The surface covered by this nanobody is a largely nonpolar patch on UPF0235 protein H6P80_02300, from Sphingomonadales, where a helix, several loops and the end of the chain meet. All structures and binding outcomes here were computed, and none was measured.

Target: MSDGGKRRRAEAGASEIAALIGVDGRLRLRVTPHAKRDRLTVERDAPGGPRLRVWVIAVPEDGKANKAVVKLLAKALGKPKSALTIERGLTSRDKTIHIAGG

Starting nanobody: QVQLQESGGGLVQAGGSLRLSCAASGTTFSSYNMGWYRQAPGKERELVAGISIGGFATYADSVKSRFTISRDNAKNTVYLQMNSLKPEDTAVYYCAALDVSGSLRQYWGQGTQVTVSS

Co-folded model of the target and the binder:
């Protein structure tokens, strides 16, 4: 399946992701592990308001998906992985990440 | 250094409306995600509404459809239009800014009181 723009959801860019970060540095996520590819999209109609959808190839076991989520999001924001902490939802698909300011 | 100054708070009867303003100075406003938070006595501060540099607005479920956030980058001002106010909306409202050009530094105003009488 190539990204030809037909069936693929739009990827979220840095500014779209940043738009979801509260001024306290917190960002709501919904994670799908064991995906066909890594990707990020904005989900505007989510329960509780807009959030970031995150797909990672990594399996959910042994913290692998969590590590992949942090890596993918850090790259998208241009931040070191150490600036990102999963504060809630370590074992849940619904997560809150804190992103440290500089 | 960003400075934020809220205005427009006050006393209003339930069902009424208020418009809050937050003027930013000391920087170029267009690189900041802006937000309104509120805190009632004895409660934790909570997000009310946010607006991105691109104009994408988000709302807490409790205020959705009643409140509208907007920004005017030429005036370095963010607004919160509050309609159909309820006593539960009584709180100190804080303007907040997040630098999304790279630093993710946060700035807060001093707050403005909104009191909704029944």
């Amino acid at each position: 399946m190539s990204d030809g723009g037909k069936r693929r959801r739009a990827e979220a860019g840095a500014s779209e992701i940043a738009a979801l970060i509260g001024v306290d540095g917190r960002l709501r996520l919904r994670v799908t592990p064991h995906a066909k590819r890594d990707r990020l999209t904005v989900e505007r109609d989510a329960p509780g308001g807009p959030r970031l959808r995150v797909w990672v190839i990594a399996v959910p076991e042994d913290g692998k998906a969590n590590k992949a989520v942090v890596k993918l999001l850090a790259k998208a924001l241009g931040k070191p992985k150490s600036a990102l902490t999963i504060e809630r939802g370590l074992t849940s698909r619904d997560k809150t990440i804190h992103i440290a300011g500089g | 250094q960003v400075q934020l100054q809220e205005s427009g708070g006050g006393l209003v009867q339930a069902g009424g409306s208020l418009r809050l303003s937050c003027a930013a100075s000391g920087t170029t406003f267009s690189s900041y995600n802006m937000g309104w938070y509120r805190q009632a006595p004895g409660k934790e501060r909570e997000l009310v509404a946010g607006i991105s540099i691109g104009g994408f607005a988000t709302y807490a479920d409790s205020v959705k459809s009643r409140f509208t956030i907007s920004r005017d980058n030429a005036k370095n001002t963010v607004y919160l239009q509050m309609n159909s106010l309820k006593p539960e909306d009584t709180a100190v409202y804080y303007c907040a800014a997040l630098d999304v050009s790279g630093s993710l530094r946060q700035y807060w105003g001093q707050g403005t009181q909104v009191t909704v009488s029944s």

Numbering runs sequentially along each chain and follows no antibody scheme. At the start, the binder's CDR3 lay across target Ala18, Ile21, Val23 and Lys79, while CDR2 reached target Pro50. Every change was made in the binder, and each design was built on and compared with the baseline, the best design up to that point.

## Design 1

Tyr32Leu replaced a CDR1 residue that had no steady contact with the target. Predicted affinity was higher, and this design became the baseline. Leucine made no lasting contact either, so its contacts do not explain the gain; an indirect effect on the loop is possible.

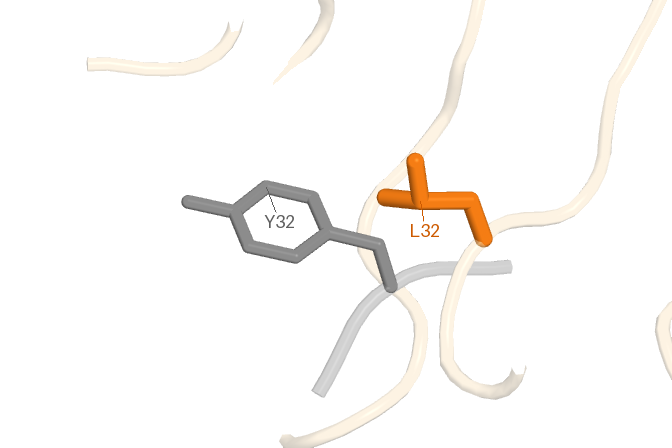
Tyr32Leu, with the old side chain gray and the new one orange; target residues, blue in the close-ups, are too distant to appear. Here and below, any dashes link polar atoms that lie close in one sampled model; the text goes by what most predictions agree on, which may be fewer bonds.

## Design 2

Phe56Trp enlarged the CDR2 ring resting on target Pro50. Predicted affinity was about the same, and the baseline stayed. Tryptophan kept the proline contact and also reached target Arg44, suggesting that this edge had room for a larger ring but little to offer it.

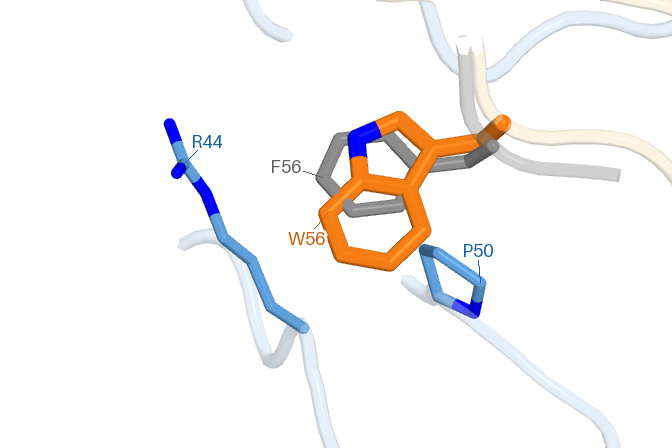
Phe56Trp beside target Arg44 and Pro50.

## Design 3

Ile53Gly + Ser103Asn altered a CDR2 residue packed against target Ala19 and a CDR3 residue with backbone hydrogen bonds to target Lys79 and Gly102. The pair underperformed in silico. Glycine lost the Ala19 contact, and asparagine kept only the bond to target Gly102. Either loss could have mattered.

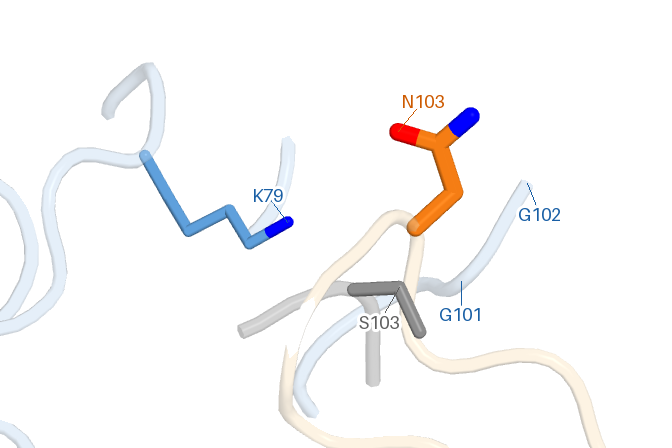
Ser103Asn near target Lys79, Gly101 and Gly102.

## Design 4

Leu98Val + Ser103Ala shortened the CDR3 leucine lying on target Ile21 and Val23 and removed the hydroxyl from the serine bonded to target Lys79 and Gly102. Predicted affinity was far lower. No reliable pose emerged; lost nonpolar packing was a plausible cause, though this design could not separate the changes.

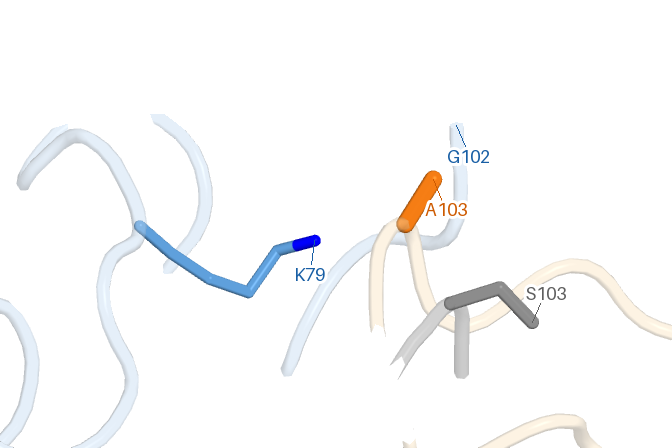
Ser103Ala with target Lys79 and Gly102.

## Design 5

Val100Tyr + Leu104Ile changed two CDR3 residues, the valine touching target Ala18 and the leucine touching target Ile21 and Lys79. Together they were predicted to destabilize the complex. Tyrosine covered both Ala18 and Ala19, but isoleucine lost Ile21, and binder Ile53 left Ala19. The new ring may have displaced Ile53, or the differently branched isoleucine may have fitted less well.

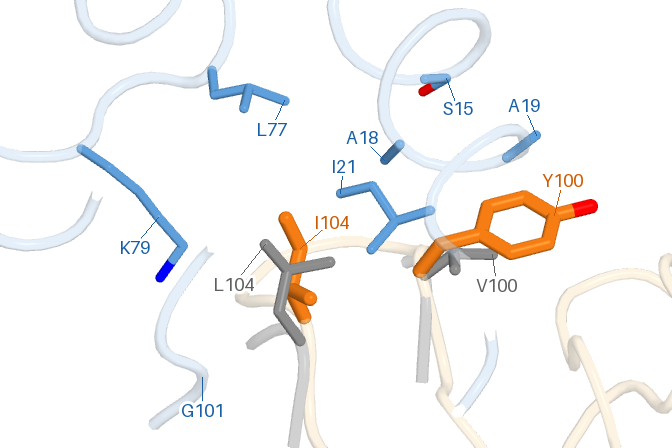
Val100Tyr + Leu104Ile among target Ala18, Ala19, Ile21 and Lys79.

## Design 6

Asn33Phe + Ser103His put rings at two hydrogen-bonding positions. In the baseline, the CDR1 asparagine bonded to the backbone of target Ala19 and Ile21, and the serine to target Lys79 and Gly102. The design underperformed badly in silico and could not be placed with confidence. Phenylalanine cannot reproduce an amide's hydrogen bonds, although histidine may have shared the blame.

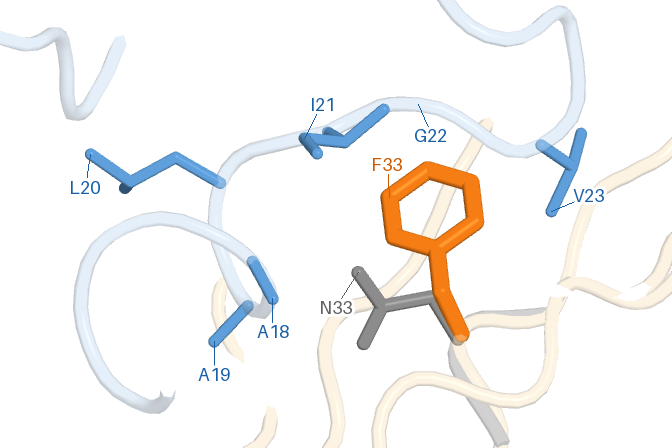
Asn33Phe, laid onto the baseline pose, near target Ala19, Ile21 and Val23.

## Design 7

Phe56Val + Leu98Phe removed the ring on target Pro50 and introduced one in place of the leucine on target Ile21 and Val23. Predicted affinity fell sharply, and the pose became uncertain. Lost cover on the proline, crowding at position 98, or both could account for this.

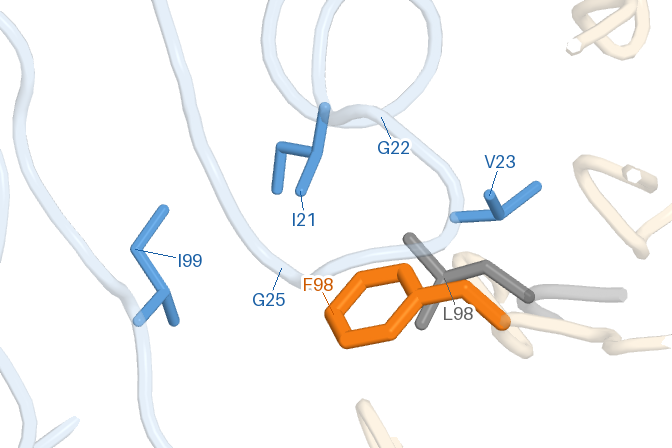
Leu98Phe with target Ile21, Val23 and Ile99.

## Design 8

Ala97Leu enlarged a CDR3 residue that only grazed target Val23. This single change was predicted to destabilize the complex severely, leaving no dependable pose. Slight contact evidently did not mean spare room: leucine may have crowded the interface or disturbed the base of the loop.

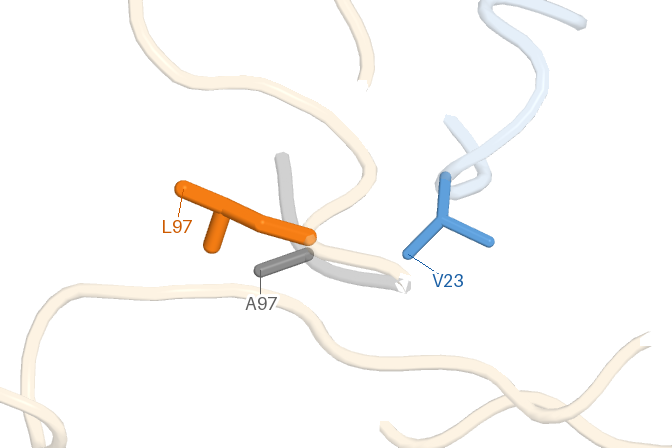
Ala97Leu, overlaid on the baseline pose, beside target Val23.

## Design 9

Asn33Tyr + Ala97Tyr replaced the asparagine bonded to the backbone of target Ala19 and Ile21, along with the alanine at the fringe of target Val23. The result was much lower predicted affinity, without a settled pose. Both positions had fared poorly with bulky residues before, so either tyrosine might have been enough.

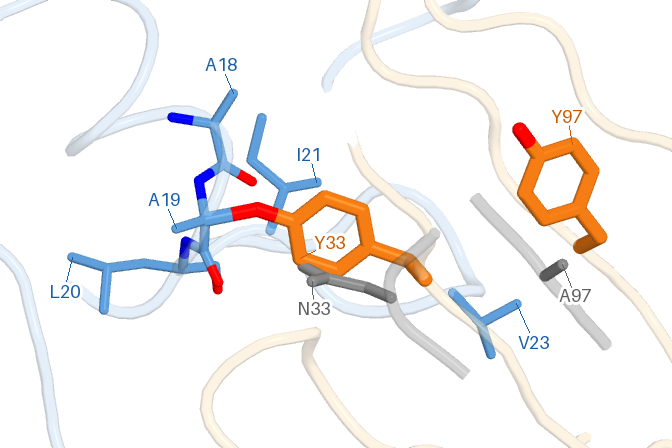
Asn33Tyr + Ala97Tyr around target Ala19, Ile21 and Val23.

## Design 10

Gly35Leu + Leu104Met added a side chain in CDR1, where glycine just brushed target Val23, and exchanged the leucine on target Ile21 and Lys79. The combination underperformed in silico.

Leu35 packed against Val23, and methionine kept the old contacts while adding target Ile99. However, the pose shifted: binder Leu98 lost Ile21 and Val23, and binder Asn33 traded its bond to Ala19 for one to target Gly22. The added bulk at position 35 may have pushed the binder out of register.

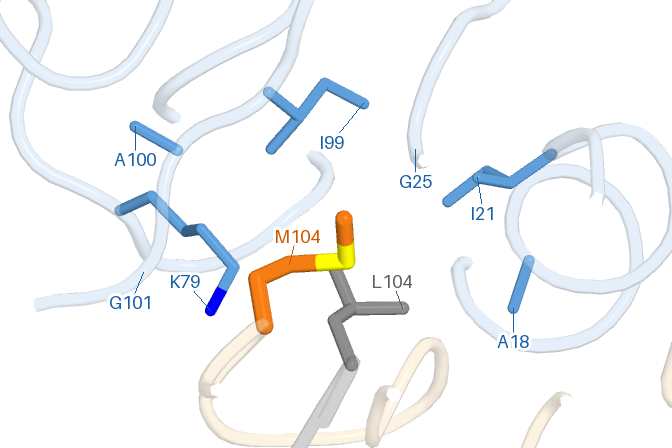
Leu104Met near target Ile21, Lys79 and Ile99.

## Design 11

Gly102Ser + Leu104Arg changed a binder glycine in marginal contact with target Lys79 and the leucine packed on target Ile21 and Lys79. Predicted affinity dropped steeply, and no trustworthy pose remained. Arginine would bring positive charge to a nonpolar contact beside a lysine, while serine might restrict the CDR3 turn.

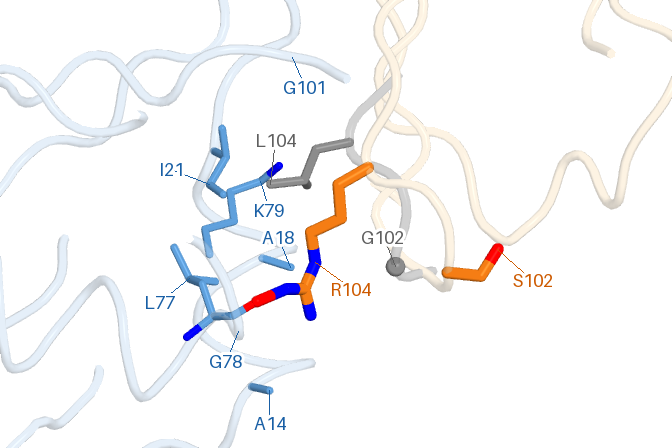
Gly102Ser + Leu104Arg near target Ile21 and Lys79.

## Design 12

Leu98Val, this time alone, shortened the side chain on target Ile21 and Val23. It was predicted to destabilize the complex greatly, and the binder had no clear placement. This change was therefore sufficient to explain design 4, leaving the effect of Ser103Ala unknown. Valine probably lacked the reach to pack against both target residues.

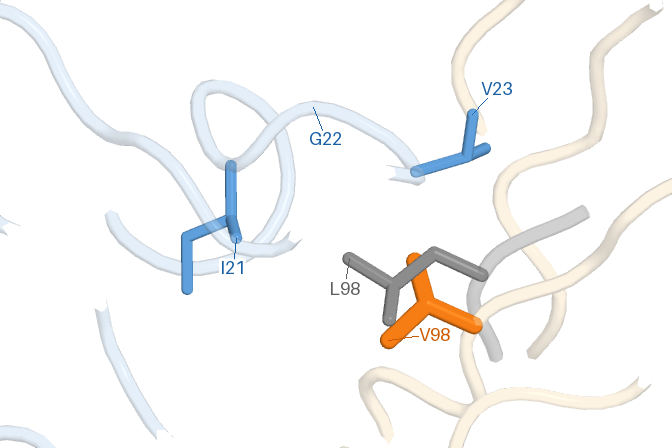
Leu98Val facing target Ile21, Gly22 and Val23.

## Design 13

Leu104Phe substituted a ring for the leucine on target Ile21 and Lys79. The design performed on a par with the baseline in silico and was not kept. Phenylalanine preserved both contacts and added target Ile99. Binder Ser52 also met target Ala19, and Asn33 moved a hydrogen bond from Ala19 to Ala18. The site seemed to accept a larger nonpolar group without rewarding it.

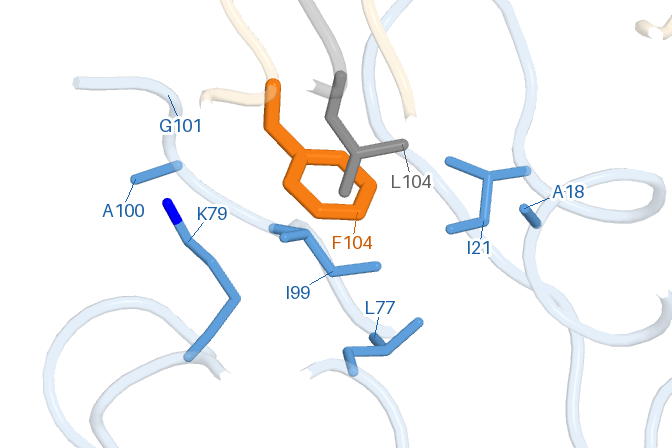
Leu104Phe among target Ile21, Lys79 and Ile99.

## Design 14

Gly35Leu + Gln106Arg changed the glycine skimming target Val23 and the CDR3 glutamine hydrogen-bonded to that residue's backbone. Predicted affinity was far lower, with no convincing pose. The earlier shift seen with Gly35Leu made crowding a reasonable suspicion, though neither design isolated it.

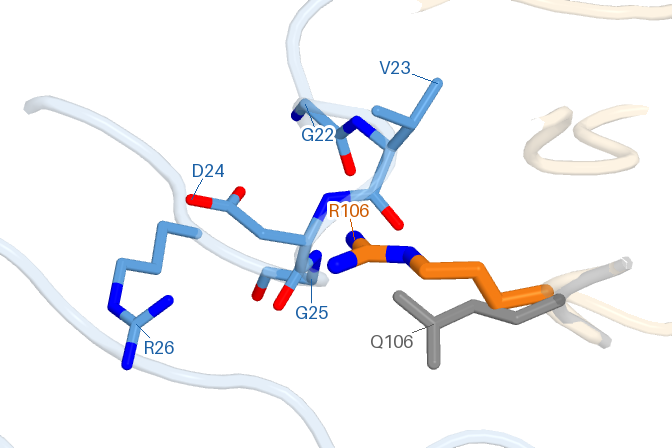
Gln106Arg, placed on the baseline pose, near target Val23, Asp24 and Arg26.

## Design 15

Ser31Ile + Phe56Ser replaced a CDR1 serine with no persistent target contact and the ring on target Pro50. The two were predicted to destabilize the complex. Neither new residue touched the target steadily, although binder Gln106 gained packing against target Asp24. Uncovering the proline was the likelier cause, consistent with tryptophan being tolerated there.

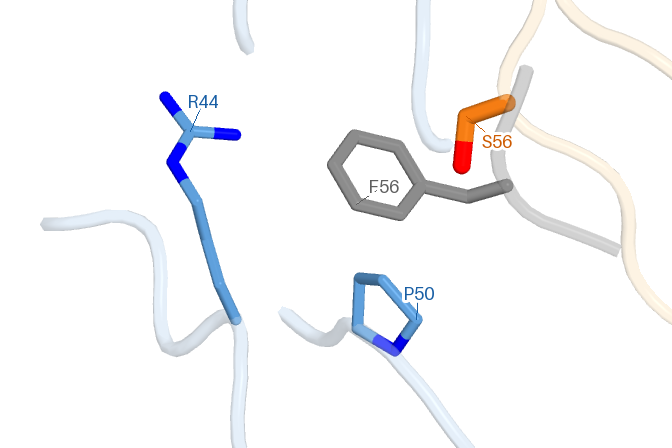
Phe56Ser opposite target Arg44 and Pro50.

## Design 16

Leu98Phe + Gly102Ser altered the leucine on target Ile21 and Val23 and the binder glycine at the edge of target Lys79. This design underperformed by a wide margin in silico, and its pose was unresolved. Each change had appeared in another poor pair, but neither was tested alone. Every replacement of Leu98 had accompanied a large predicted loss, suggesting a close requirement for its shape.

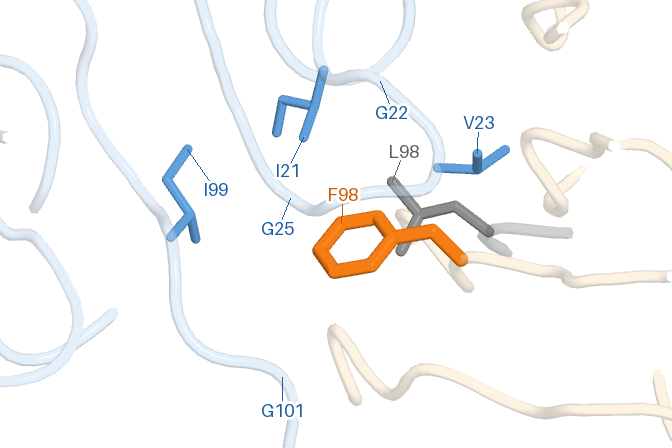
Leu98Phe beside target Ile21, Val23 and Ile99.

## Design 17

Ser103Gly + Gln106Arg changed the serine with backbone bonds to target Lys79 and Gly102 and the glutamine bonded to the backbone of target Val23. Predicted affinity was higher, and the pair entered the baseline.

All these hydrogen bonds persisted, so the contacts alone do not explain the gain. Glycine may have eased the turn, or arginine may have benefited from nearby target Asp24; neither can be credited alone. The result also pointed toward Gly35Leu as the liability in design 14.

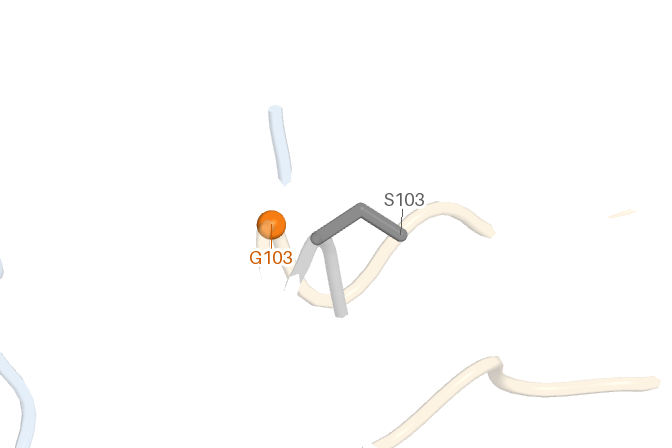
Ser103Gly, with no target residue close enough to be drawn.

## What the target asks of a binder

The best design overall carried Tyr32Leu + Ser103Gly + Gln106Arg. Its predicted affinity was far higher than that of the starting nanobody, with a moderately confident modelled interface.

Final nanobody: QVQLQESGGGLVQAGGSLRLSCAASGTTFSSLNMGWYRQAPGKERELVAGISIGGFATYADSVKSRFTISRDNAKNTVYLQMNSLKPEDTAVYYCAALDVSGGLRRYWGQGTQVTVSS

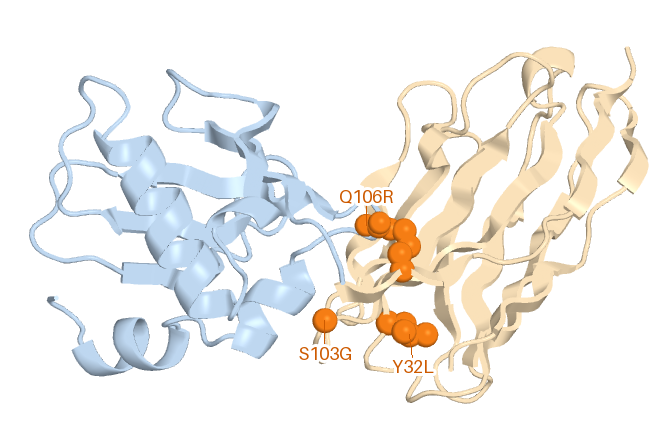
The final complex, with the target pale blue, the binder pale orange and the side chains that differ from the start as orange spheres.

The predictions favor a close nonpolar fit, centered on binder Leu98 against target Ile21 and Val23, with leucine or phenylalanine at binder position 104 against target Ile21, Lys79 and Ile99. Around this core, they favor keeping binder Ile53 and Val100 over the target's helical alanines and an aromatic residue at position 56 on target Pro50.

The favored hydrogen bonds go largely to the target's backbone: binder Asn33 to Ala19 and Ile21, and binder Arg106 to Val23. Binder Gly103, favored together with that arginine, bonds to target Lys79 and Gly102 without needing a side chain. Leucine is preferred to tyrosine at binder position 32, despite making no steady contact.

The clearest changes to avoid are shortening Leu98 and enlarging Ala97. Evidence from paired changes also argues against rings at binder positions 33 and 98, side chains on binder Gly35 or Gly102, and positive charge at position 104. Extra contacts alone did not raise predicted affinity on this surface.